Minibinder design against a Streptosporangiaceae thermonuclease family protein

A valine on a surface strand, its greasy side chain lying among polar and charged neighbors, marked the site on this target, a thermonuclease family protein from Streptosporangiaceae. The sequence used may be just one domain of it. The binder was a 76-residue minibinder with two helices joined by a loop. Nothing was measured: every structure was computed, and every binding outcome was inferred from those models.

Target sequence: MYAATVAKVVDGDTLDLVVDLGFGTSHKIRARLVGVYAPELGAAEGKGEQAAEFTRAWAAEHGPVLTVRTFRDRKERYGRYLATITSADGASLGEALVAAGHATTAP

Starting binder: SSRMLREMRIAILQAQIKAYRKIAARLTERLEREFDRSKEDTEESQRRINALLRRITRVGRVIVFLKRRIRALEAQ

Here is the predicted structure of the unmutated complex.
């Protein structure tokens, strides 16, 4: 697990993070929430933008420092890490998106 | 009166959290700008990012502490 700060919300289930690796080092990653599927930007009825705004609001409420767990530390095709993102208090972003109706657990 | 004093203490802590979130938002906006300059990953860029992260981490620790104080008051 790593401490991370959100640099930018790309869409509802995709975030640009700066991850603290310790020893005064950091790494920029694009994280994709594992097992959670939000509408993309440009989806019908503005649903992608609504999901992205939910994620921005969630990060502002529960940040600025979050906990990131990456899976197998590999990039899928040029730079996305599959990840879970939780607050210091254990709240899950992926679960919050699903509960709010901004994401599903099936593609 | 003790319920009212507890509610007042919680409100003060919530106002402090709001103030620290504004500081964090400004620092995070600077972090986003440094992140977007990622076409060249220079030592200078990395140093600026790390300095921002240290400041953000300090603010984040204060916020976590204040939230824990609120939860302790709510459990009374």
């Amino acid at each position: 697990m790593y401490a991370a700060t959100v640099a930018k919300v790309v869409d509802g289930d995709t975030l640009d993070l700066v991850v603290d690796l310790g020893f005064g080092t950091s790494h920029k990653i694009r994280a994709r929430l594992v097992g959670v599927y939000a509408p993309e930007l440009g989806a019908a009825e503005g649903k992608g933008e609504q999901a992205a705004e939910f994620t921005r609001a969630w990060a502002a409420e529960h940040g600025p420092v979050l906990t990131v767990r990456t899976f197998r530390d590999r990039k899928e095709r040029y730079g996305r890490y599959l990840a879970t993102i939780t607050s210091a208090d254990g709240a899950s972003l992926g679960e919050a998106l699903v509960a709010a109706g901004h994401a599903t657990t099936a593609p | 009166s003790s319920r009212m004093l507890r509610e007042m203490r919680i409100a003060i802590l919530q106002a402090q959290i709001k103030a620290y979130r504004k500081i964090a938002a400004r620092l995070t906006e600077r972090l986003e700008r440094e992140f977007d300059r990622s076409k060249e990953d220079t030592e200078e860029s990395q140093r600026r990012i790390n300095a921002l992260l240290r400041r953000i981490t300090r603010v984040g620790r204060v916020i976590v502490f204040l939230k824990r104080r609120i939860r302790a008051l709510e459990a009374q």

In the starting model, binder Leu31, Phe35 and Leu53 gathered around that valine, target Val18. Binder Glu32 lay against target Ala7 and Lys8, while binder Ala24 and Ile56 met target Pro64. Salt bridges joined binder Arg21, Asp36 and Arg71 to target Glu61, Lys8 and Asp89, respectively. Each variant carried one binder mutation and was compared with the parent sequence, meaning the best design at that point.

Variant 1. With S38N, predicted affinity diminished relative to the parent sequence. Binder Ser38, in the loop, had only grazed target Lys28, and the asparagine made no lasting contact. The salt bridge from binder Asp36 to target Lys8 also disappeared. Asparagine has different backbone preferences from serine and may have shifted the loop and the nearby helix end. Ser38 was kept.

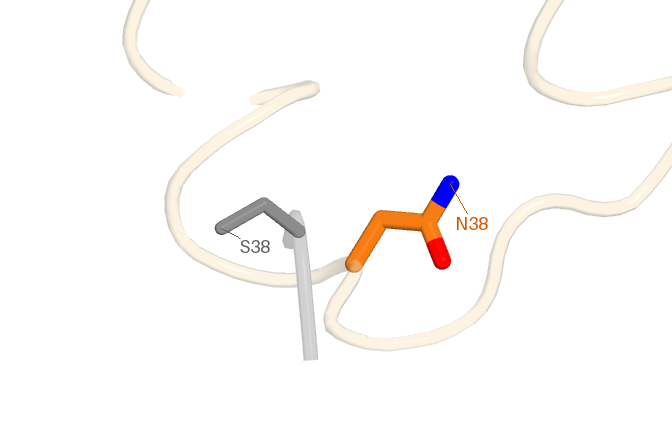
S38N, with the old binder laid onto the new pose and no target residue near enough to draw; close-ups show the old side chain in gray, the new one in orange and target residues in blue. In every panel, a dashed line is a polar contact in that particular model; a bond that most other predictions lack is treated as absent in the text.

Variant 2. On this prediction, T28I would make binding stronger. Binder Thr28, in helix 1, had brushed target Thr5 and Val6, whereas isoleucine settled against target Thr5 and Pro64. Both side chains branch close to the backbone, but isoleucine is longer and has no hydroxyl, which probably suited the threonine methyl and proline ring facing it. T28I entered the parent sequence.

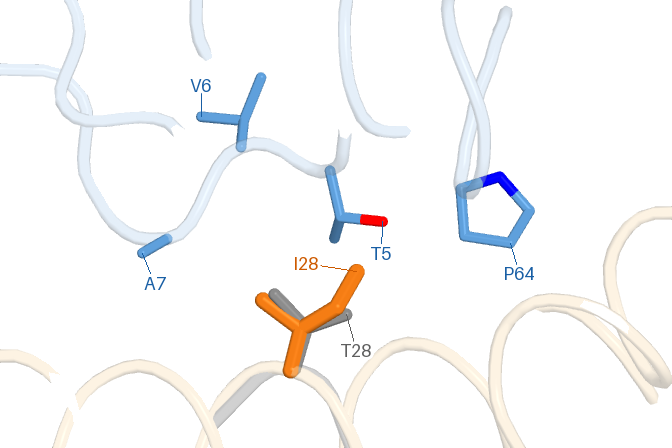
T28I with target Thr5, Val6, Ala7 and Pro64.

Variant 3. The I49L mutation boosted modelled affinity for the target. In helix 2, binder Ile49 had made only glancing contact with target Val18, Ser26 and Lys28. Leucine rested firmly on Val18 and Lys28. It is the same size as isoleucine but branches farther out, which likely put its methyl groups within better reach of the valine and the lysine's hydrocarbon stem. I49L was carried forward alongside T28I.

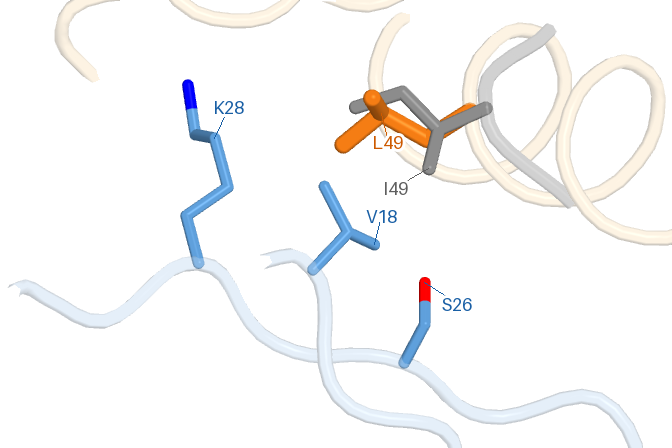
I49L with target Val18, Ser26 and Lys28.

Variant 4. The R55Q variant's affinity was estimated to be close to that of the parent sequence. Neither arginine nor glutamine at this helix 2 position engaged the target consistently, so removing the charge apparently cost the interface nothing. Arg55 stayed.

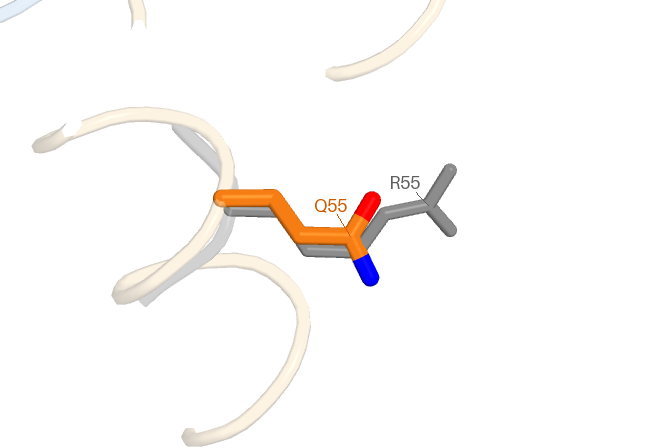
R55Q, with no target residue close enough to draw.

Variant 5. Owing to E32W, the modelled complex weakened greatly. Binder Glu32, in helix 1, had lain against target Ala7 and Lys8. Tryptophan kept those contacts and added a hydrogen bond to the Ala7 backbone, but its neighbors suffered. Binder Phe35 lost its contact with target Val18 and its backbone hydrogen bond to target Lys28, and binder Asp36 lost its salt bridge to target Lys8. The bulky ring may have displaced this end of the helix, and it also removed a negative charge beside a lysine. The mutation was dropped.

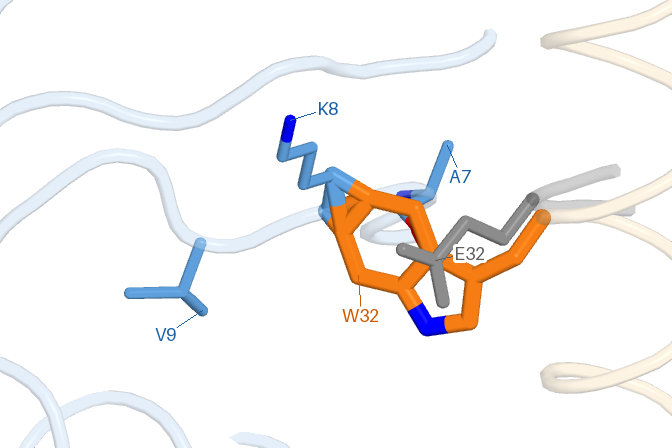
E32W with target Ala7, Lys8 and Val9.

Variant 6. With F35Y, predicted affinity held at about the level of the parent sequence. Binder Phe35, late in helix 1, covered target Ala7, Asp16, Val18 and Lys28, and its backbone formed a hydrogen bond to that lysine. Tyrosine preserved all of this and added a hydrogen bond to the backbone of target Ile29. A new polar bond often does little more than replace one made with water, which may explain the lack of gain. Phe35 remained.

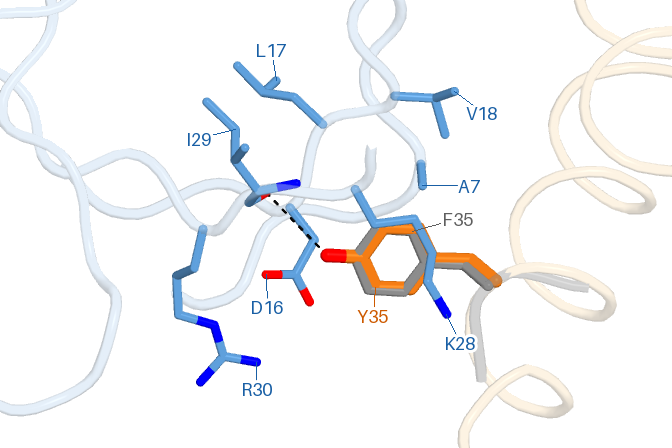
F35Y with target Ala7, Asp16, Val18, Lys28 and Ile29.

Variant 7. On this prediction, L49E would make binding much weaker. Binder Leu49 had been seated on target Val18 and Lys28, and with glutamate the complex could not be modelled reliably. A carboxylate might seem a good partner for the lysine, but burying it next to the valine was probably too costly. Together with I49L, this suggested that the position called for a well-shaped hydrophobic side chain. Leu49 was retained.

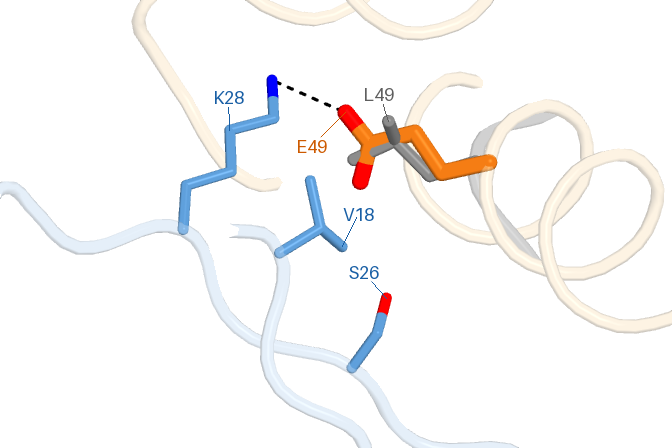
L49E with target Val18, Ser26 and Lys28.

Variant 8. The Q46S mutation left computed affinity essentially untouched. Binder Gln46, in helix 2, had formed hydrogen bonds to the backbone and side chain of target Ser26, and the shorter serine no longer held any contact. Those bonds evidently contributed little, perhaps because water could substitute for them and binder Asn50 also bonded to Ser26. The parent sequence kept Gln46.

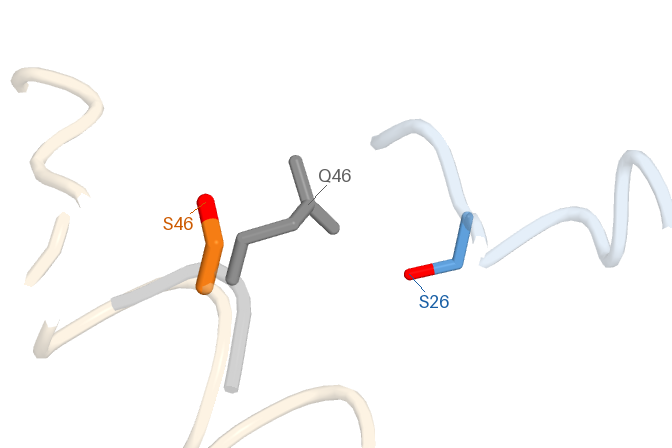
Q46S with target Ser26.

Variant 9. The E34Y variant's affinity was estimated to be lower than that of the parent sequence. Binder Glu34, in helix 1, had barely reached target Lys28. The tyrosine residue formed a hydrogen bond to that lysine through its own backbone, but the salt bridge between binder Asp36 and target Lys8 was lost, as it had been with S38N. That loss, or the removal of an acid near the target's lysines, may have outweighed the new bond. E34Y was not adopted.

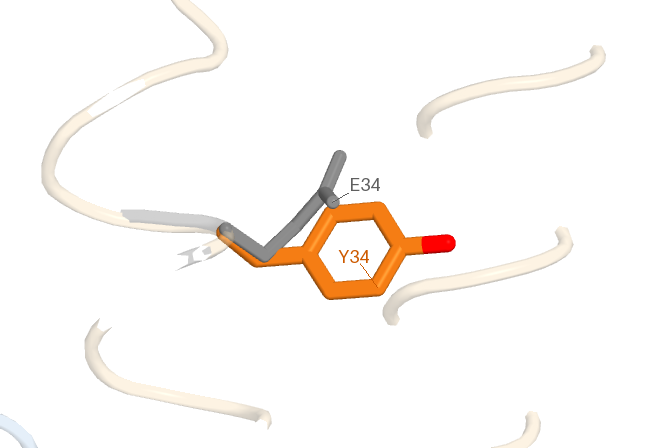
E34Y, with no target residue near enough to appear.

Variant 10. Owing to I28Y, the predicted complex became far weaker. Binder Ile28 had fitted against target Thr5 and Pro64, but tyrosine gave no trustworthy bound arrangement. Since growth from threonine to isoleucine had helped, the likeliest reading was a space with room for a medium aliphatic group and too little for a long, rigid ring. Ile28 stayed.

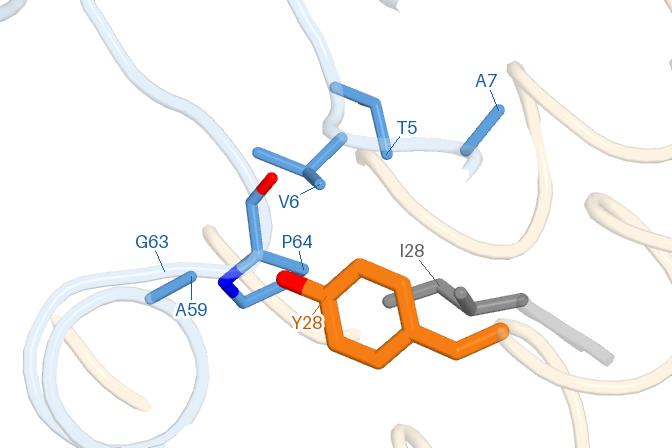
I28Y with target Thr5, Val6, Ala7, Gly63 and Pro64.

Variant 11. With R21Q, predicted affinity improved over the parent sequence. Binder Arg21, in helix 1, had lain along target Glu61, forming a salt bridge with its side chain and a hydrogen bond with its backbone. Glutamine kept only the backbone bond, while binder Lys67 on helix 2 gained a salt bridge to Glu61. The two positive residues may have been competing for the same acid, so that a neutral donor at position 21 let the lysine take over. R21Q joined T28I and I49L in the parent sequence.

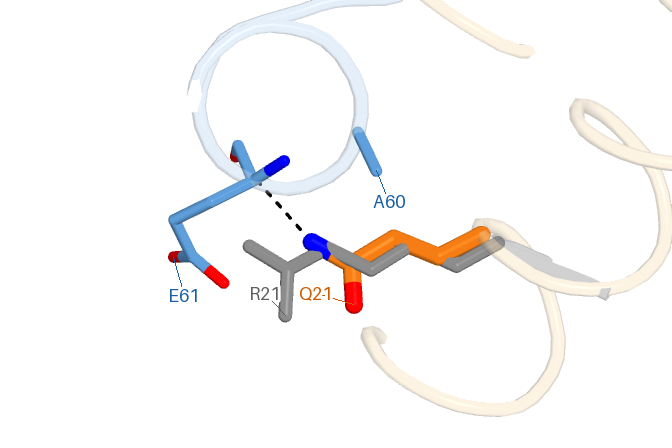
R21Q with target Ala60 and Glu61.

Variant 12. On this prediction, E43P would make binding no different. Binder position 43 had no persistent target contact with either residue. Proline usually disrupts a helix, but it is often accommodated near the start of one, which was probably why helix 2 tolerated it. Glu43 was kept.

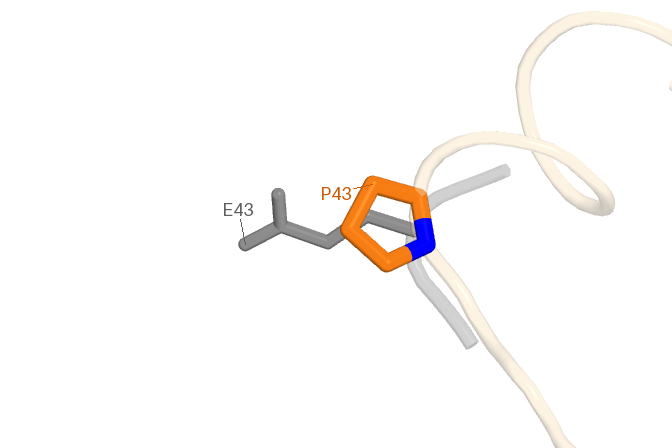
E43P, with no target residue within drawing range.

Variant 13. The F35Y mutation, now combined with R21Q, spared modelled affinity for the target. Tyrosine reproduced the contacts of binder Phe35 with target Ala7, Asp16, Val18 and Lys28, including the backbone hydrogen bond, though the bond to target Ile29 did not recur. Binder Ile28 also regained a contact with target Pro64 that had lapsed in the parent sequence. The shared aromatic ring seemed to do the work, and Phe35 remained.

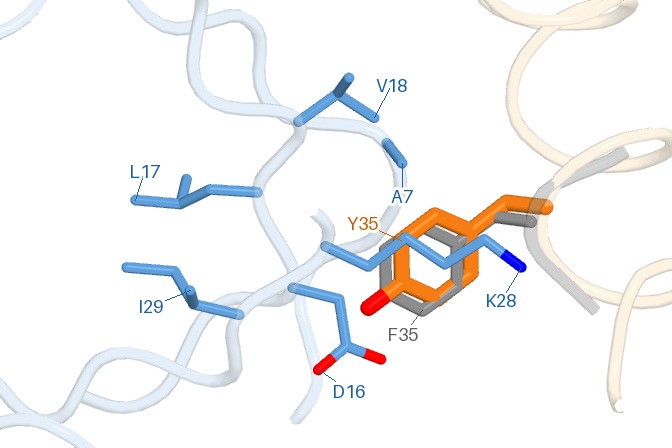
F35Y in the R21Q background, with target Ala7, Asp16, Val18, Lys28 and Ile29.

Variant 14. The V64L variant's estimated affinity was similar to that of the parent sequence. Binder Val64, in helix 2, had just skimmed target Ala88, and the longer leucine made fuller contact. A lone alanine in a loop offers little surface to bury, which may be why the closer fit brought no benefit. Val64 stayed.

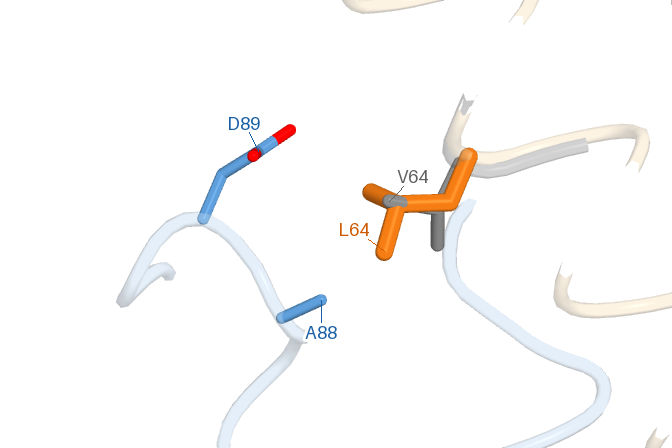
V64L with target Ala88 and Asp89.

Variant 15. With R6A, the predicted complex stayed as intact as before. Binder position 6 lay early in helix 1, away from the site, and neither side chain held on to the target. Alanine suits helices well, so there was presumably little to disturb. Arg6 was left in place.

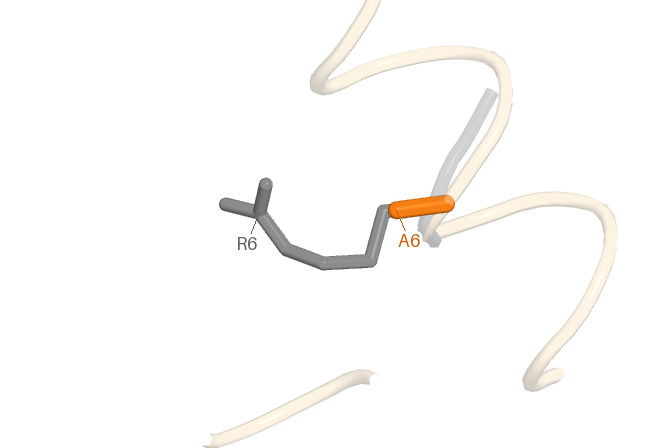
R6A, with no target residue close enough to show.

Variant 16. With E32W, this time alongside R21Q, predicted affinity fell far below that of the parent sequence. Like binder Glu32, tryptophan lay against target Ala7 and Lys8, and the only loss was the backbone hydrogen bond from binder Ser38 to target Lys28. That small change did not explain so large a drop. The lost contacts differed from those in variant 5, so the common cause was more likely the ring's bulk or the missing charge near Lys8. Glu32 was retained.

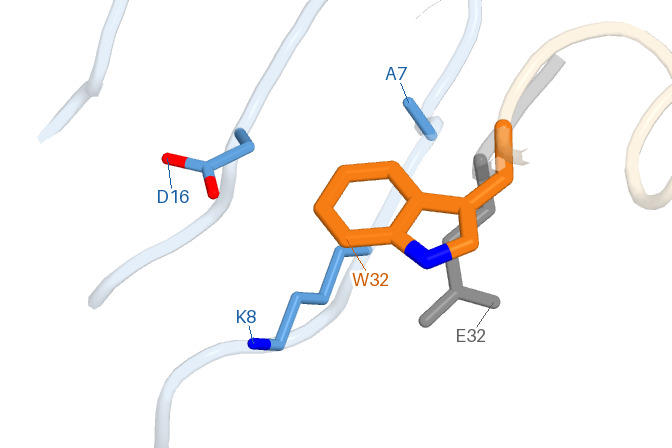
E32W in the R21Q background, with target Ala7, Lys8 and Asp16.

Variant 17. On this prediction, R69Q would leave binding about the same. Neither residue at this helix 2 position made lasting contact with the target. Elsewhere, binder Ile28 picked up target Pro64, and binder Ser38 lost its backbone hydrogen bond to target Lys28. Losing that bond without penalty was a further reason to doubt that it explained the E32W result. Arg69 stayed.

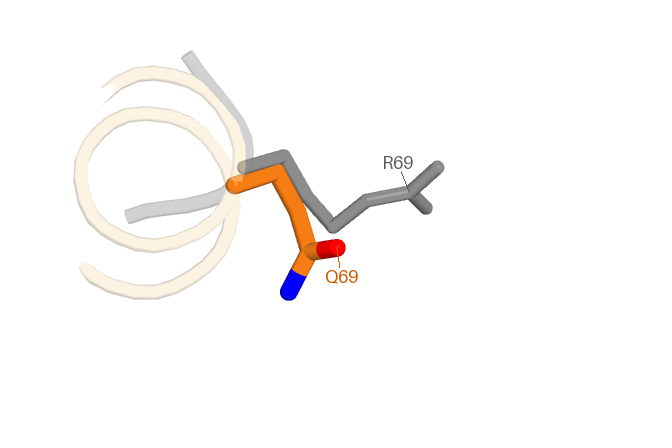
R69Q, with no target residue nearby to draw.

Variant 18. The L31F mutation severely compromised predicted affinity. Binder Leu31, in helix 1, had nestled among target Thr5, Ala7 and Val18 at the center of the site. With phenylalanine, no dependable model of the complex emerged. Both residues are hydrophobic, so shape was the probable cause, with the flat ring too large for a spot that leucine already filled. Leu31 was kept.

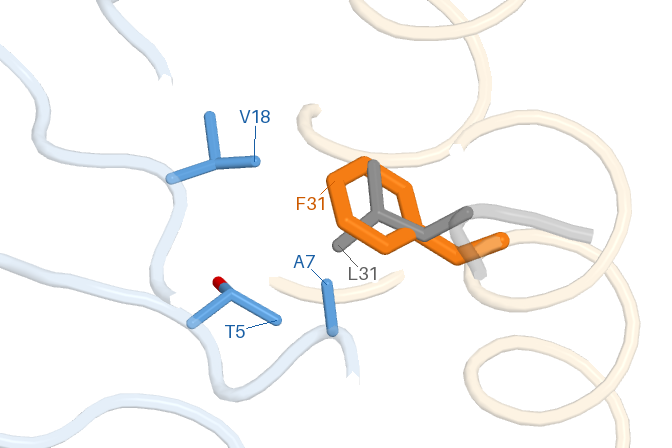
L31F with target Thr5, Ala7 and Val18.

Variant 19. The L53F variant's affinity was estimated to be near that of the parent sequence. Binder Leu53, in helix 2, had rested on target Val18, and phenylalanine spread further, onto target Ala4, Thr5, Asp20 and Ser26. Binder Thr57 gained contact with target Val65, while binder Asn50 lost its hydrogen bond to the backbone of target Gly24. There was evidently room for a ring here, but the extra surface was partly polar and the gains and losses may have cancelled. Leu53 remained.

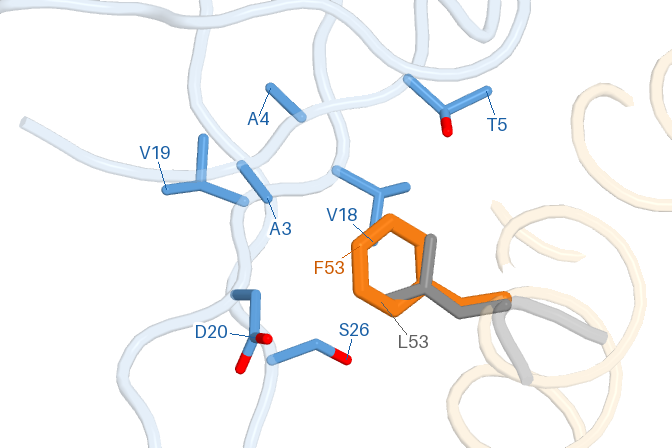
L53F with target Ala4, Thr5, Val18, Asp20 and Ser26.

The best design overall carried R21Q, T28I and I49L. It was predicted to bind far better than the starting binder, and its interface was modelled with confidence.

Final binder: SSRMLREMRIAILQAQIKAYQKIAARLIERLEREFDRSKEDTEESQRRLNALLRRITRVGRVIVFLKRRIRALEAQ

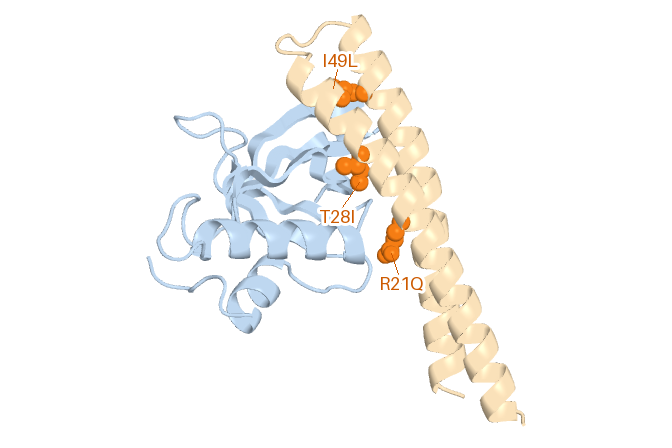
The final complex, with the target in pale blue, the binder in pale orange and the side chains that differ from the start as orange spheres.

The predictions favored a closely fitted hydrophobic core over the target's Thr5, Ala7, Val18, Pro64 and the stem of Lys28. On the binder, that meant isoleucine at 28, leucine at 31 and 49, and phenylalanine or tyrosine at 35. Position 53 accepted leucine or phenylalanine, and binder Ala24 and Ile56, which were never varied, completed the cover of target Pro64.

Around this core, the models favored acidic residues at binder positions 32, 34 and 36, near the target's lysines, and serine at 38. Position 36 was not mutated, but every variant seen to lose its salt bridge to target Lys8 was predicted to bind more weakly. At target Glu61, they preferred a neutral glutamine at binder position 21, with binder Lys67 supplying the charge. The mutations tried at binder positions 6, 43, 46, 55, 64 and 69 made little difference.

The changes to avoid, on these predictions, were aromatic rings at binder positions 28, 31, 32 and 34, an acid at 49 and asparagine at 38. Extra contacts did not by themselves raise predicted affinity; the gains came with a snugger aliphatic fit in the core and a rearranged charge pair at the rim.